# Antibody Fv variants against the copper chaperone CopZ

CopZ is a small chaperone that carries copper on a pair of cysteines. The modelled site covers this cysteine motif, the helix that follows it and neighbouring loops.

Target: MTAETDTPQTTDSCCSPAGSCHGGAADVRIEPTAQTTAVYEVKGMTCGHCEGAVSSEIAEIAGVTSVEAVAATGQVTVTSEAPLTEEAVRAAVDEAGYELVGRTA

Starting Fv: VH: QVQLQQSGPRLVRPSQTLSLTCAISGDSISSEYAENSWIRQSPSRGLEWLGRTRLKISWKNDYAVSVKSRITVNPDTSRNQFTLQLNSVTPEDTALYYCAREEFVNYDDLRSYWGQGTLVTVSS VL: QSALTQPASVSGSPGQSITISCTGTSSDIGGYGYVSWYQQHPDKAPKVLLYDNTKRPSGVSSRFSGSKSGNTASLTISGLQAEDQADYHCSSYDRHNLLVFGGGTKLTVL

Predicted complex (target, then binder):
């Protein structure tokens, strides 16, 4: 290895000498690849248009990249650039007119 | 055997409030799988959805943009009915008014029930 | 003006297939969608034939089928029968989960 690793070491260049670190460029390239997926249980989705309403409201949360709501199971799978707060998801689900039971994954 | 029975006046004067009632028999209004709506129909405008009330965490009401400044749709759980109030009516509100209830069974089958219709005339 | 556009009338002969169109925008049929179709005989309340674009409630004949492509939904009635003569309405949910209707289509069976 390679040892240095990608490890914290691989970035020993990020000391005070900021210019050579190019943090801005690295930040830009990293942002699109960081994805997280969570699964929530939502009560009250009884039909296809209910799925659409929930998906649409959750998709408005900053950083959300995809939403799949399934009325038959009550499960809503959300992919986002960073983890979402339960409060944000609950507010979106409440706005759509349904109830967030909680996170199941 | 679910039935919707409408009641309310058939003549309303301009600027008054139109109030209609839809009584549900054979099922409880408090189902979380149902939506209760008001729809009206006129020869010139066809069918027009006005609004709904539905039970989720609490009762949530939604209204068509065209009437949302003048409309209220409310459940009355003690009487197992829901109501329409449309304020400040004009002759353009003359129509056949229907209440309707849609309920989804097993997430995949729709049961739909409509009231008999109430022809409301708005005239001096 | 109706939010969704339907032809004012269509006609067909017994045994034929006919299609009724319903055209909206990317804010309803073309996006959010979930189109329903209703049959209405004279002096009767509408009856749901299809919901969620293609689904039939229990008890509705498989002669009624639905499809959606882009901003246009279609109801197809196969094996046309005299009792199919009625008015047909489409509806769609818009992006705010509010319902909008088409102007209606009168089907005449010749």

All structures are computed, and each effect on binding is inferred from a prediction model's assessment of the interface, not measured. H: and L: mark heavy- and light-chain residues, numbered sequentially along each chain; target residues have no prefix. Each mutant is built on and compared with the working design, the best so far.

## Mutant 1

H:p.Val105Ile and L:p.Asp94Glu lengthen CDR-H3 and CDR-L3 residues that lack stable target contacts. The pair is predicted to be beneficial and gives the new working design. Neither replacement engages CopZ, but L:His96 gains hydrogen bonds to Glu57 and contact with Glu95, suggesting an indirect effect on loop shape.

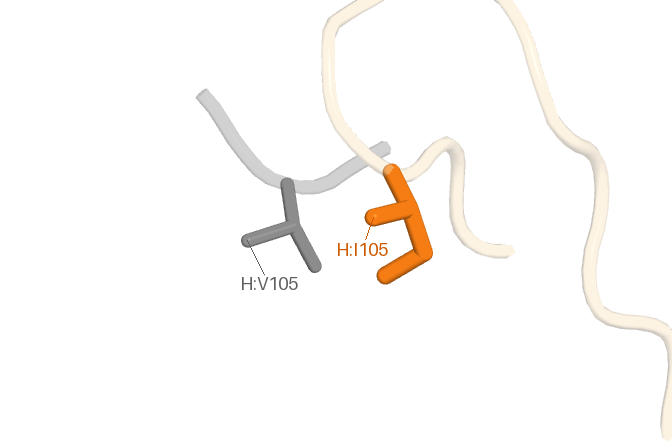
H:p.Val105Ile, with no target residue near enough to draw; close-ups show old side chains gray, new ones orange and target residues blue. The close-ups each come from a single predicted structure, whose polar contacts are dashed; the discussion ignores those that don't recur across predictions.

## Mutant 2

H:p.Arg54Asn replaces a CDR-H2 arginine that meets Tyr98 and hydrogen-bonds to the Gly97 backbone, while L:p.Tyr32Ser removes a CDR-L1 ring resting on Ala53. The predicted effect is neutral, and the working design stands. H:Asn54 loses these contacts, whereas L:Ser32 bonds to Ser56, possibly compensating.

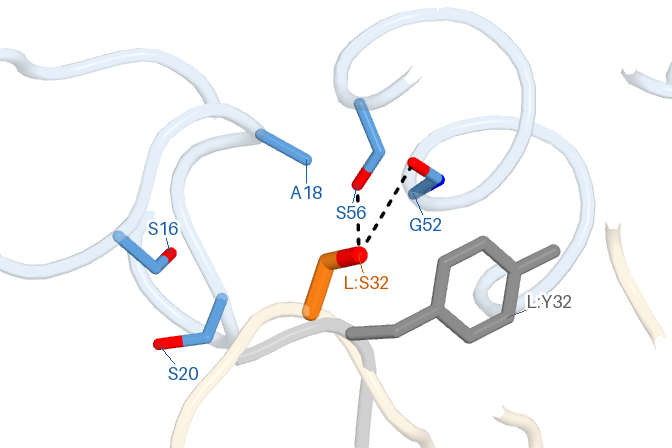
L:p.Tyr32Ser near Gly52 and Ser56, with the old binder overlaid on the new pose.

## Mutant 3

H:p.Arg54Gln alters the same partner of Gly97 and Tyr98, and L:p.Leu99Glu charges a noncontacting CDR-L3 position. This mutant is predicted to be neutral and is set aside. The pose shifts: H:Gln54 disengages and H:Lys56 leaves Gly44, but H:Glu32 reaches Thr46 and H:Glu35 meets His49. The arginine appears dispensable in this background.

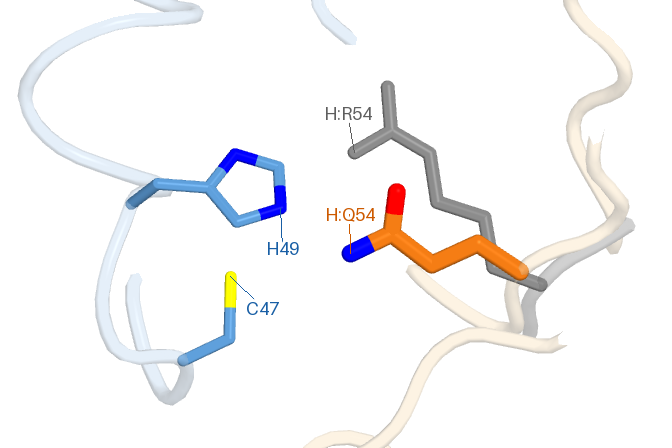
H:p.Arg54Gln near Cys47 and His49, with the old binder overlaid on the new pose.

## Mutant 4

H:p.Tyr107Ser removes a CDR-H3 ring covering Thr46, Ala71 and Ala72; L:p.Tyr93Thr removes a CDR-L3 ring lying against His49. Together they are predicted to be neutral and are not kept. The smaller residues only graze Thr46 and His49, respectively. New packing of L:Tyr32 against Gly52 and Ser55 may offset the loss.

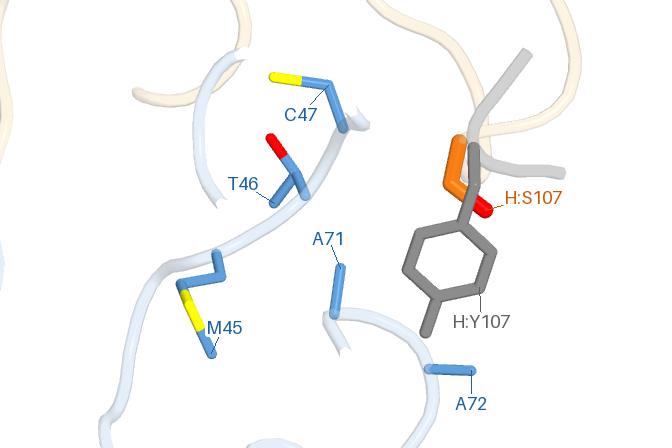
H:p.Tyr107Ser beside Thr46, Ala71 and Ala72.

## Mutant 5

H:p.Ser58Gly changes a CDR-H2 residue hydrogen-bonded to Glu99, and H:p.Tyr107Phe strips the hydroxyl from the ring over Thr46, Ala71 and Ala72. The prediction is neutral, so neither is retained. H:Phe107 preserves the packing and H:Gly58 releases Glu99, implying that neither the hydroxyl nor the Glu99 bonds matter much here.

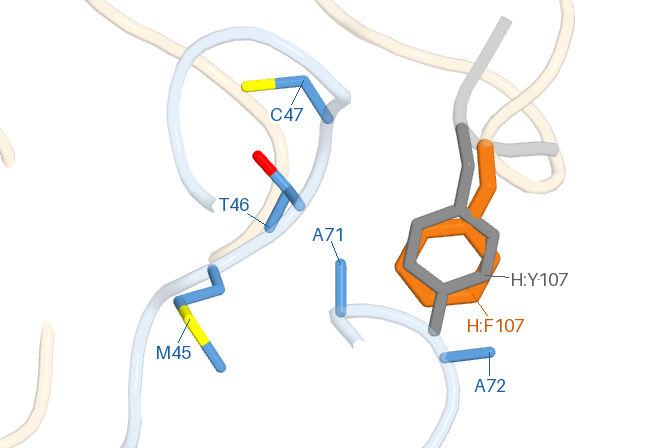
H:p.Tyr107Phe beside Thr46, Ala71 and Ala72.

## Mutant 6

In CDR-L3, L:p.Tyr93Asp replaces the ring against His49, and L:p.Arg95Ser removes an arginine salt-bridged to Glu60. The combination is predicted to be strongly beneficial and becomes the working design.

L:Asp93 both touches and hydrogen-bonds to His49, while L:Ser95 only brushes Ser56 and Glu60. The H:Glu32 backbone now bonds to Thr46 and H:Tyr107 to the Met45 backbone, although H:Lys56 leaves Gly44. A compact carboxylate plausibly suits the histidine's hydrogen-bond donor better than a bulky ring does, but the two mutations are not tested separately.

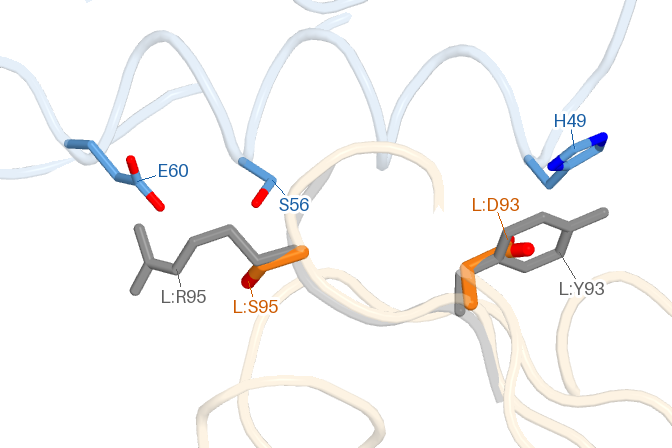
L:p.Tyr93Asp and L:p.Arg95Ser near His49, Ser56 and Glu60, with the old binder overlaid on the new pose.

## Mutant 7

H:p.Glu32Tyr changes the CDR-H1 residue whose backbone bonds to Thr46; L:p.His96Tyr replaces a hydrogen-bond partner of Glu57 and Glu60. The pair is predicted to be strongly deleterious and is discarded. No reliable complex emerges, so the cause is uncertain, though tyrosine may fit poorly between the two target glutamates.

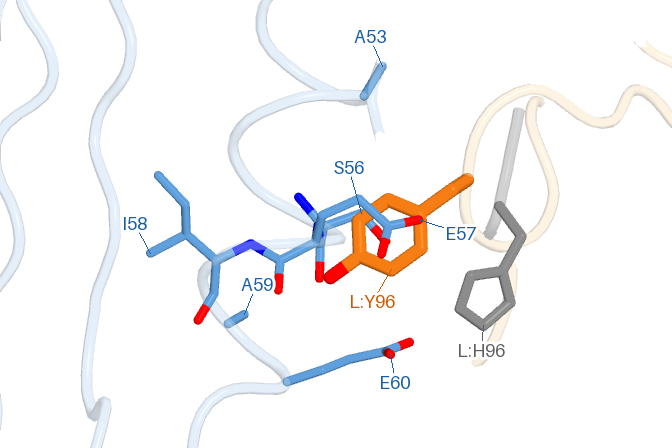
L:p.His96Tyr near Glu57 and Glu60, superimposed on the earlier design's pose.

## Mutant 8

H:p.Ser58Lys lengthens a residue now lacking stable contacts, and L:p.Asp93Tyr reverts the aspartate bonded to His49. The predicted effect is strongly deleterious, leaving the working design unchanged. H:Lys58 finds no partner. L:Tyr93 touches His49 without bonding, and the heavy-chain bonds to Met45 and Thr46 disappear, suggesting that aspartate helps seat both chains.

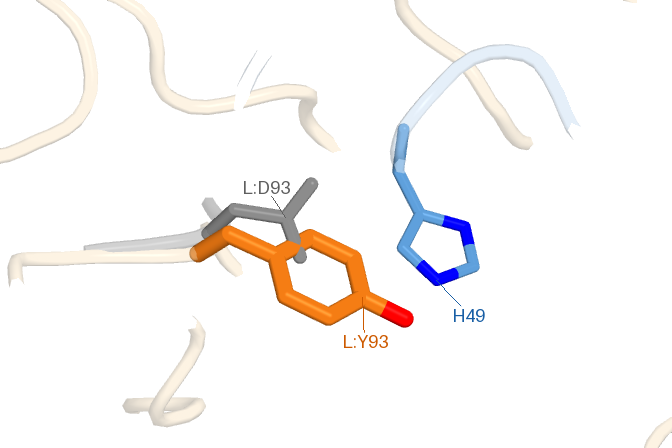
L:p.Asp93Tyr beside His49.

## Mutant 9

H:p.Lys56Arg exchanges the CDR-H2 residue lying on Tyr98, while L:p.Asp93Tyr replaces the acidic partner of His49. This mutant is predicted to be deleterious and is dropped. H:Arg56 still meets Tyr98, but the L:Asp93 bond to His49 and the heavy-chain bonds to Met45 and Thr46 are lost, making the reversion the likelier cause.

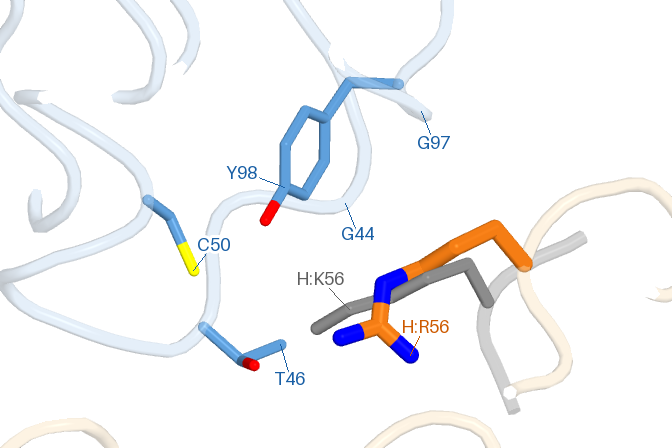
H:p.Lys56Arg near Gly44, Gly97 and Tyr98.

## Mutant 10

H:p.Ile57His alters a CDR-H2 residue that skims Glu99; L:p.Asn97Pro replaces a CDR-L3 residue bonded to the Glu95 and Ala96 backbones. They are predicted to be strongly deleterious and are not kept. The pose is too uncertain to interpret, although proline cannot donate hydrogen bonds and may distort the loop.

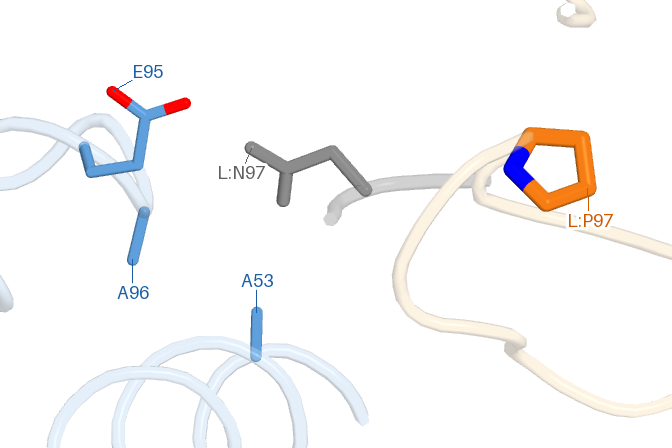
L:p.Asn97Pro near Ala53, Glu95 and Ala96, superimposed on the earlier design's pose.

## Mutant 11

H:p.Phe104His changes a CDR-H3 ring contacting Cys47 and His49, and L:p.Ser95Arg restores arginine where serine brushes Ser56 and Glu60. The result is predicted to be beneficial, and both enter the working design. H:His104 retains Cys47, while L:Arg95 makes only glancing contacts, without its former salt bridge. A smaller, polar ring may suit the cysteine loop, but the contacts do not explain the gain.

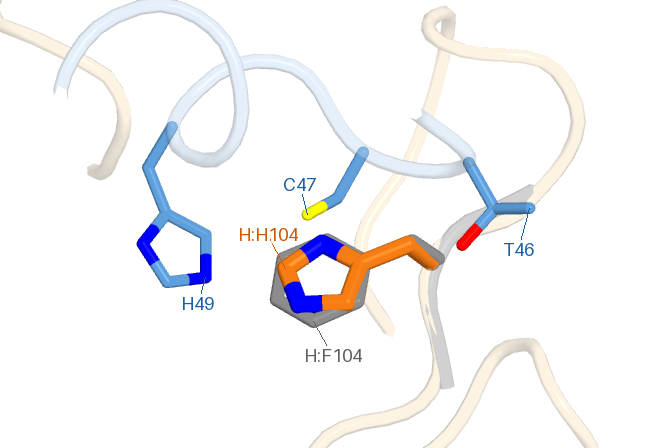
H:p.Phe104His beside Thr46, Cys47 and His49.

## Mutant 12

H:p.His104Val replaces the ring on Cys47; L:p.Asp52Gly removes a CDR-L2 side chain that meets Gly48 and bonds to the His49 backbone. The prediction is strongly deleterious, and neither is carried forward. H:Val104 still reaches Cys47, but L:Gly52 disengages and H:Tyr107 loses its Met45 bond. The aspartate may be an anchor at the helix's start, where exposed backbone amides favor a carboxylate.

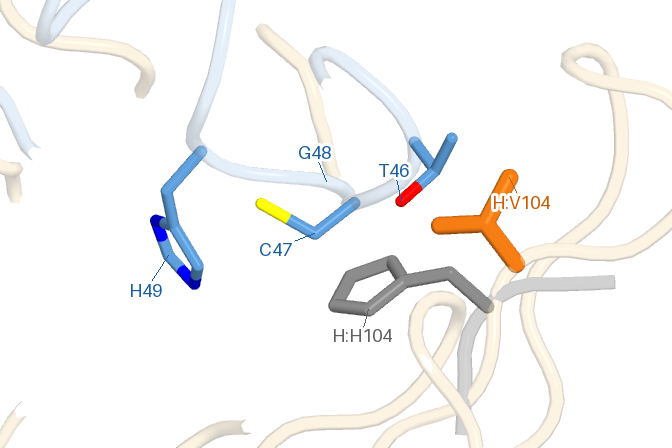
H:p.His104Val beside Cys47, Gly48 and His49.

## Mutant 13

H:p.Tyr33Phe trims a CDR-H1 residue that grazes Thr46. L:p.Tyr32Thr replaces a ring that now spans Gly52, Ser55, Ser56, Ala59 and Val67 and bonds to the Val67 backbone. The mutant is predicted to be strongly deleterious and is rejected. No dependable pose results. Threonine probably cannot cover this patch; serine's tolerance in mutant 2 comes in a background where the ring rests only on Ala53.

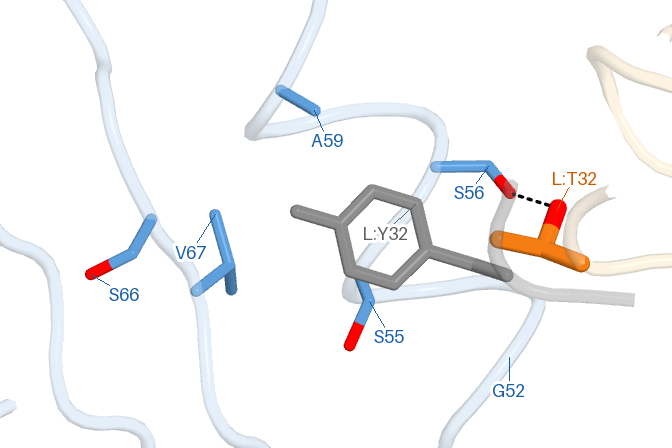
L:p.Tyr32Thr near Gly52, Ser55, Ala59 and Val67.

## Mutant 14

H:p.Tyr107Trp enlarges the residue bonded to the Met45 backbone and lying over Thr46, Cys47, Ala71 and Ala72; L:p.Arg95Tyr alters a loose neighbour of Ser56 and Glu60. The pair is predicted to be strongly deleterious, so the working design stays. The Fv cannot be placed confidently. Since smaller residues are tolerated at H:107 in an earlier background, crowding by tryptophan is plausible, though L:Tyr95 may contribute.

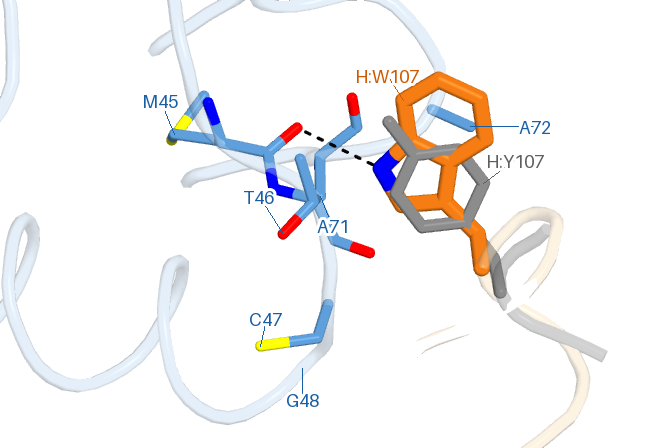
H:p.Tyr107Trp near Met45, Thr46, Ala71 and Ala72.

## Mutant 15

L:p.Tyr32Arg and L:p.Tyr34Asn replace two CDR-L1 rings. The first covers the patch around Ser55 and Val67; the second lies along Gly48, His49, Glu51 and Gly52, bonding to Glu51. The predicted effect is strongly deleterious, and both are discarded. No trustworthy pose remains, perhaps because these polar replacements cannot match flat rings against a helix face left open by glycines.

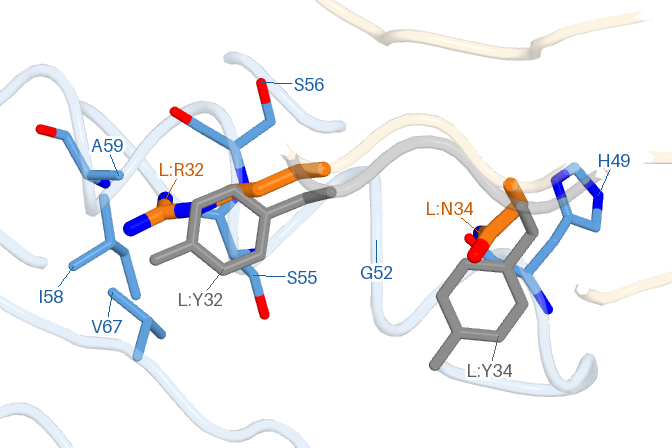
L:p.Tyr32Arg and L:p.Tyr34Asn near His49, Gly52 and Val67, superimposed on the earlier design's pose.

## Mutant 16

H:p.Glu32Asp shortens the residue whose backbone bonds to Thr46, and L:p.Asp93Tyr replaces the carboxylate on His49. This combination is predicted to be strongly deleterious and is not adopted. Here L:Tyr93 does hydrogen-bond to His49, yet H:Asp32 disengages, H:Glu35 loses its His49 bond and H:Tyr107 its Met45 bond. Aspartate's size or charge at L:93 may therefore matter beyond the hydrogen bond itself.

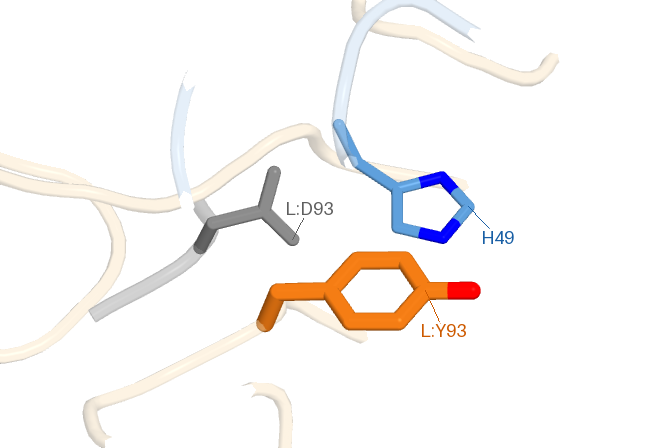
L:p.Asp93Tyr beside His49.

## Mutant 17

H:p.Arg54Pro changes a residue now only skimming His49, Ala96 and Tyr98; L:p.Tyr32Pro removes the ring bridging the helix and Val67. The mutant is predicted to be strongly deleterious and is set aside. Its pose is unresolved, but lost aromatic packing and proline's backbone constraints are both plausible causes.

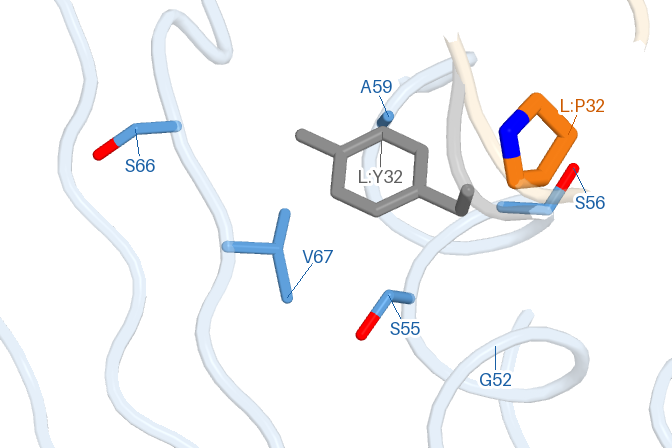
L:p.Tyr32Pro near Gly52, Ser55 and Val67, superimposed on the earlier design's pose.

## Final design and target preferences

Mutant 11 ranks highest, with predicted binding far better than that of the start. It carries H:p.Phe104His, H:p.Val105Ile, L:p.Tyr93Asp and L:p.Asp94Glu, and its interface is modelled confidently.

Final Fv: VH: QVQLQQSGPRLVRPSQTLSLTCAISGDSISSEYAENSWIRQSPSRGLEWLGRTRLKISWKNDYAVSVKSRITVNPDTSRNQFTLQLNSVTPEDTALYYCAREEHINYDDLRSYWGQGTLVTVSS VL: QSALTQPASVSGSPGQSITISCTGTSSDIGGYGYVSWYQQHPDKAPKVLLYDNTKRPSGVSSRFSGSKSGNTASLTISGLQAEDQADYHCSSDERHNLLVFGGGTKLTVL

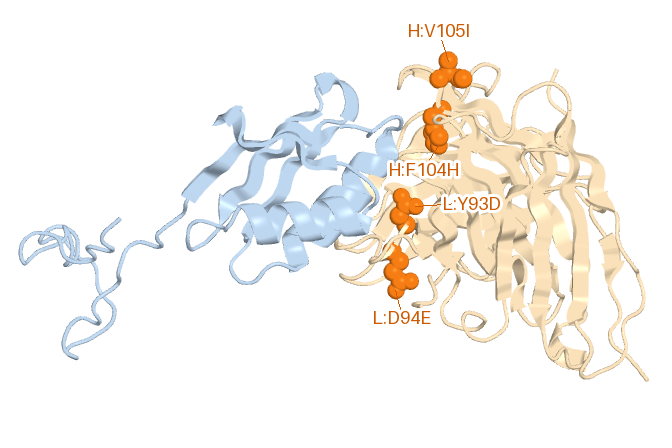
The final complex, with CopZ pale blue, the Fv pale orange and side chains that differ from the start as orange spheres.

The predictions favor acidic side chains around His49: L:Asp93, with the most consistent support, alongside H:Glu35 and, at the target backbone, L:Asp52. They also favor tyrosines at L:32 and L:34 along the helix, and hydrogen-bonding residues at L:His96, facing Glu57 and Glu60, and L:Asn97, facing the Glu95 and Ala96 backbones. H:His104 and H:Tyr107 cover the cysteine loop, while CDR-H2 contacts appear more negotiable.

Because all mutations come in pairs, individual assignments remain inferences. The predictions argue against restoring tyrosine at L:93, stripping the L:Asp52 side chain, removing well-packed CDR-L1 rings, enlarging H:Tyr107 or L:His96, and placing proline in the contacting loops.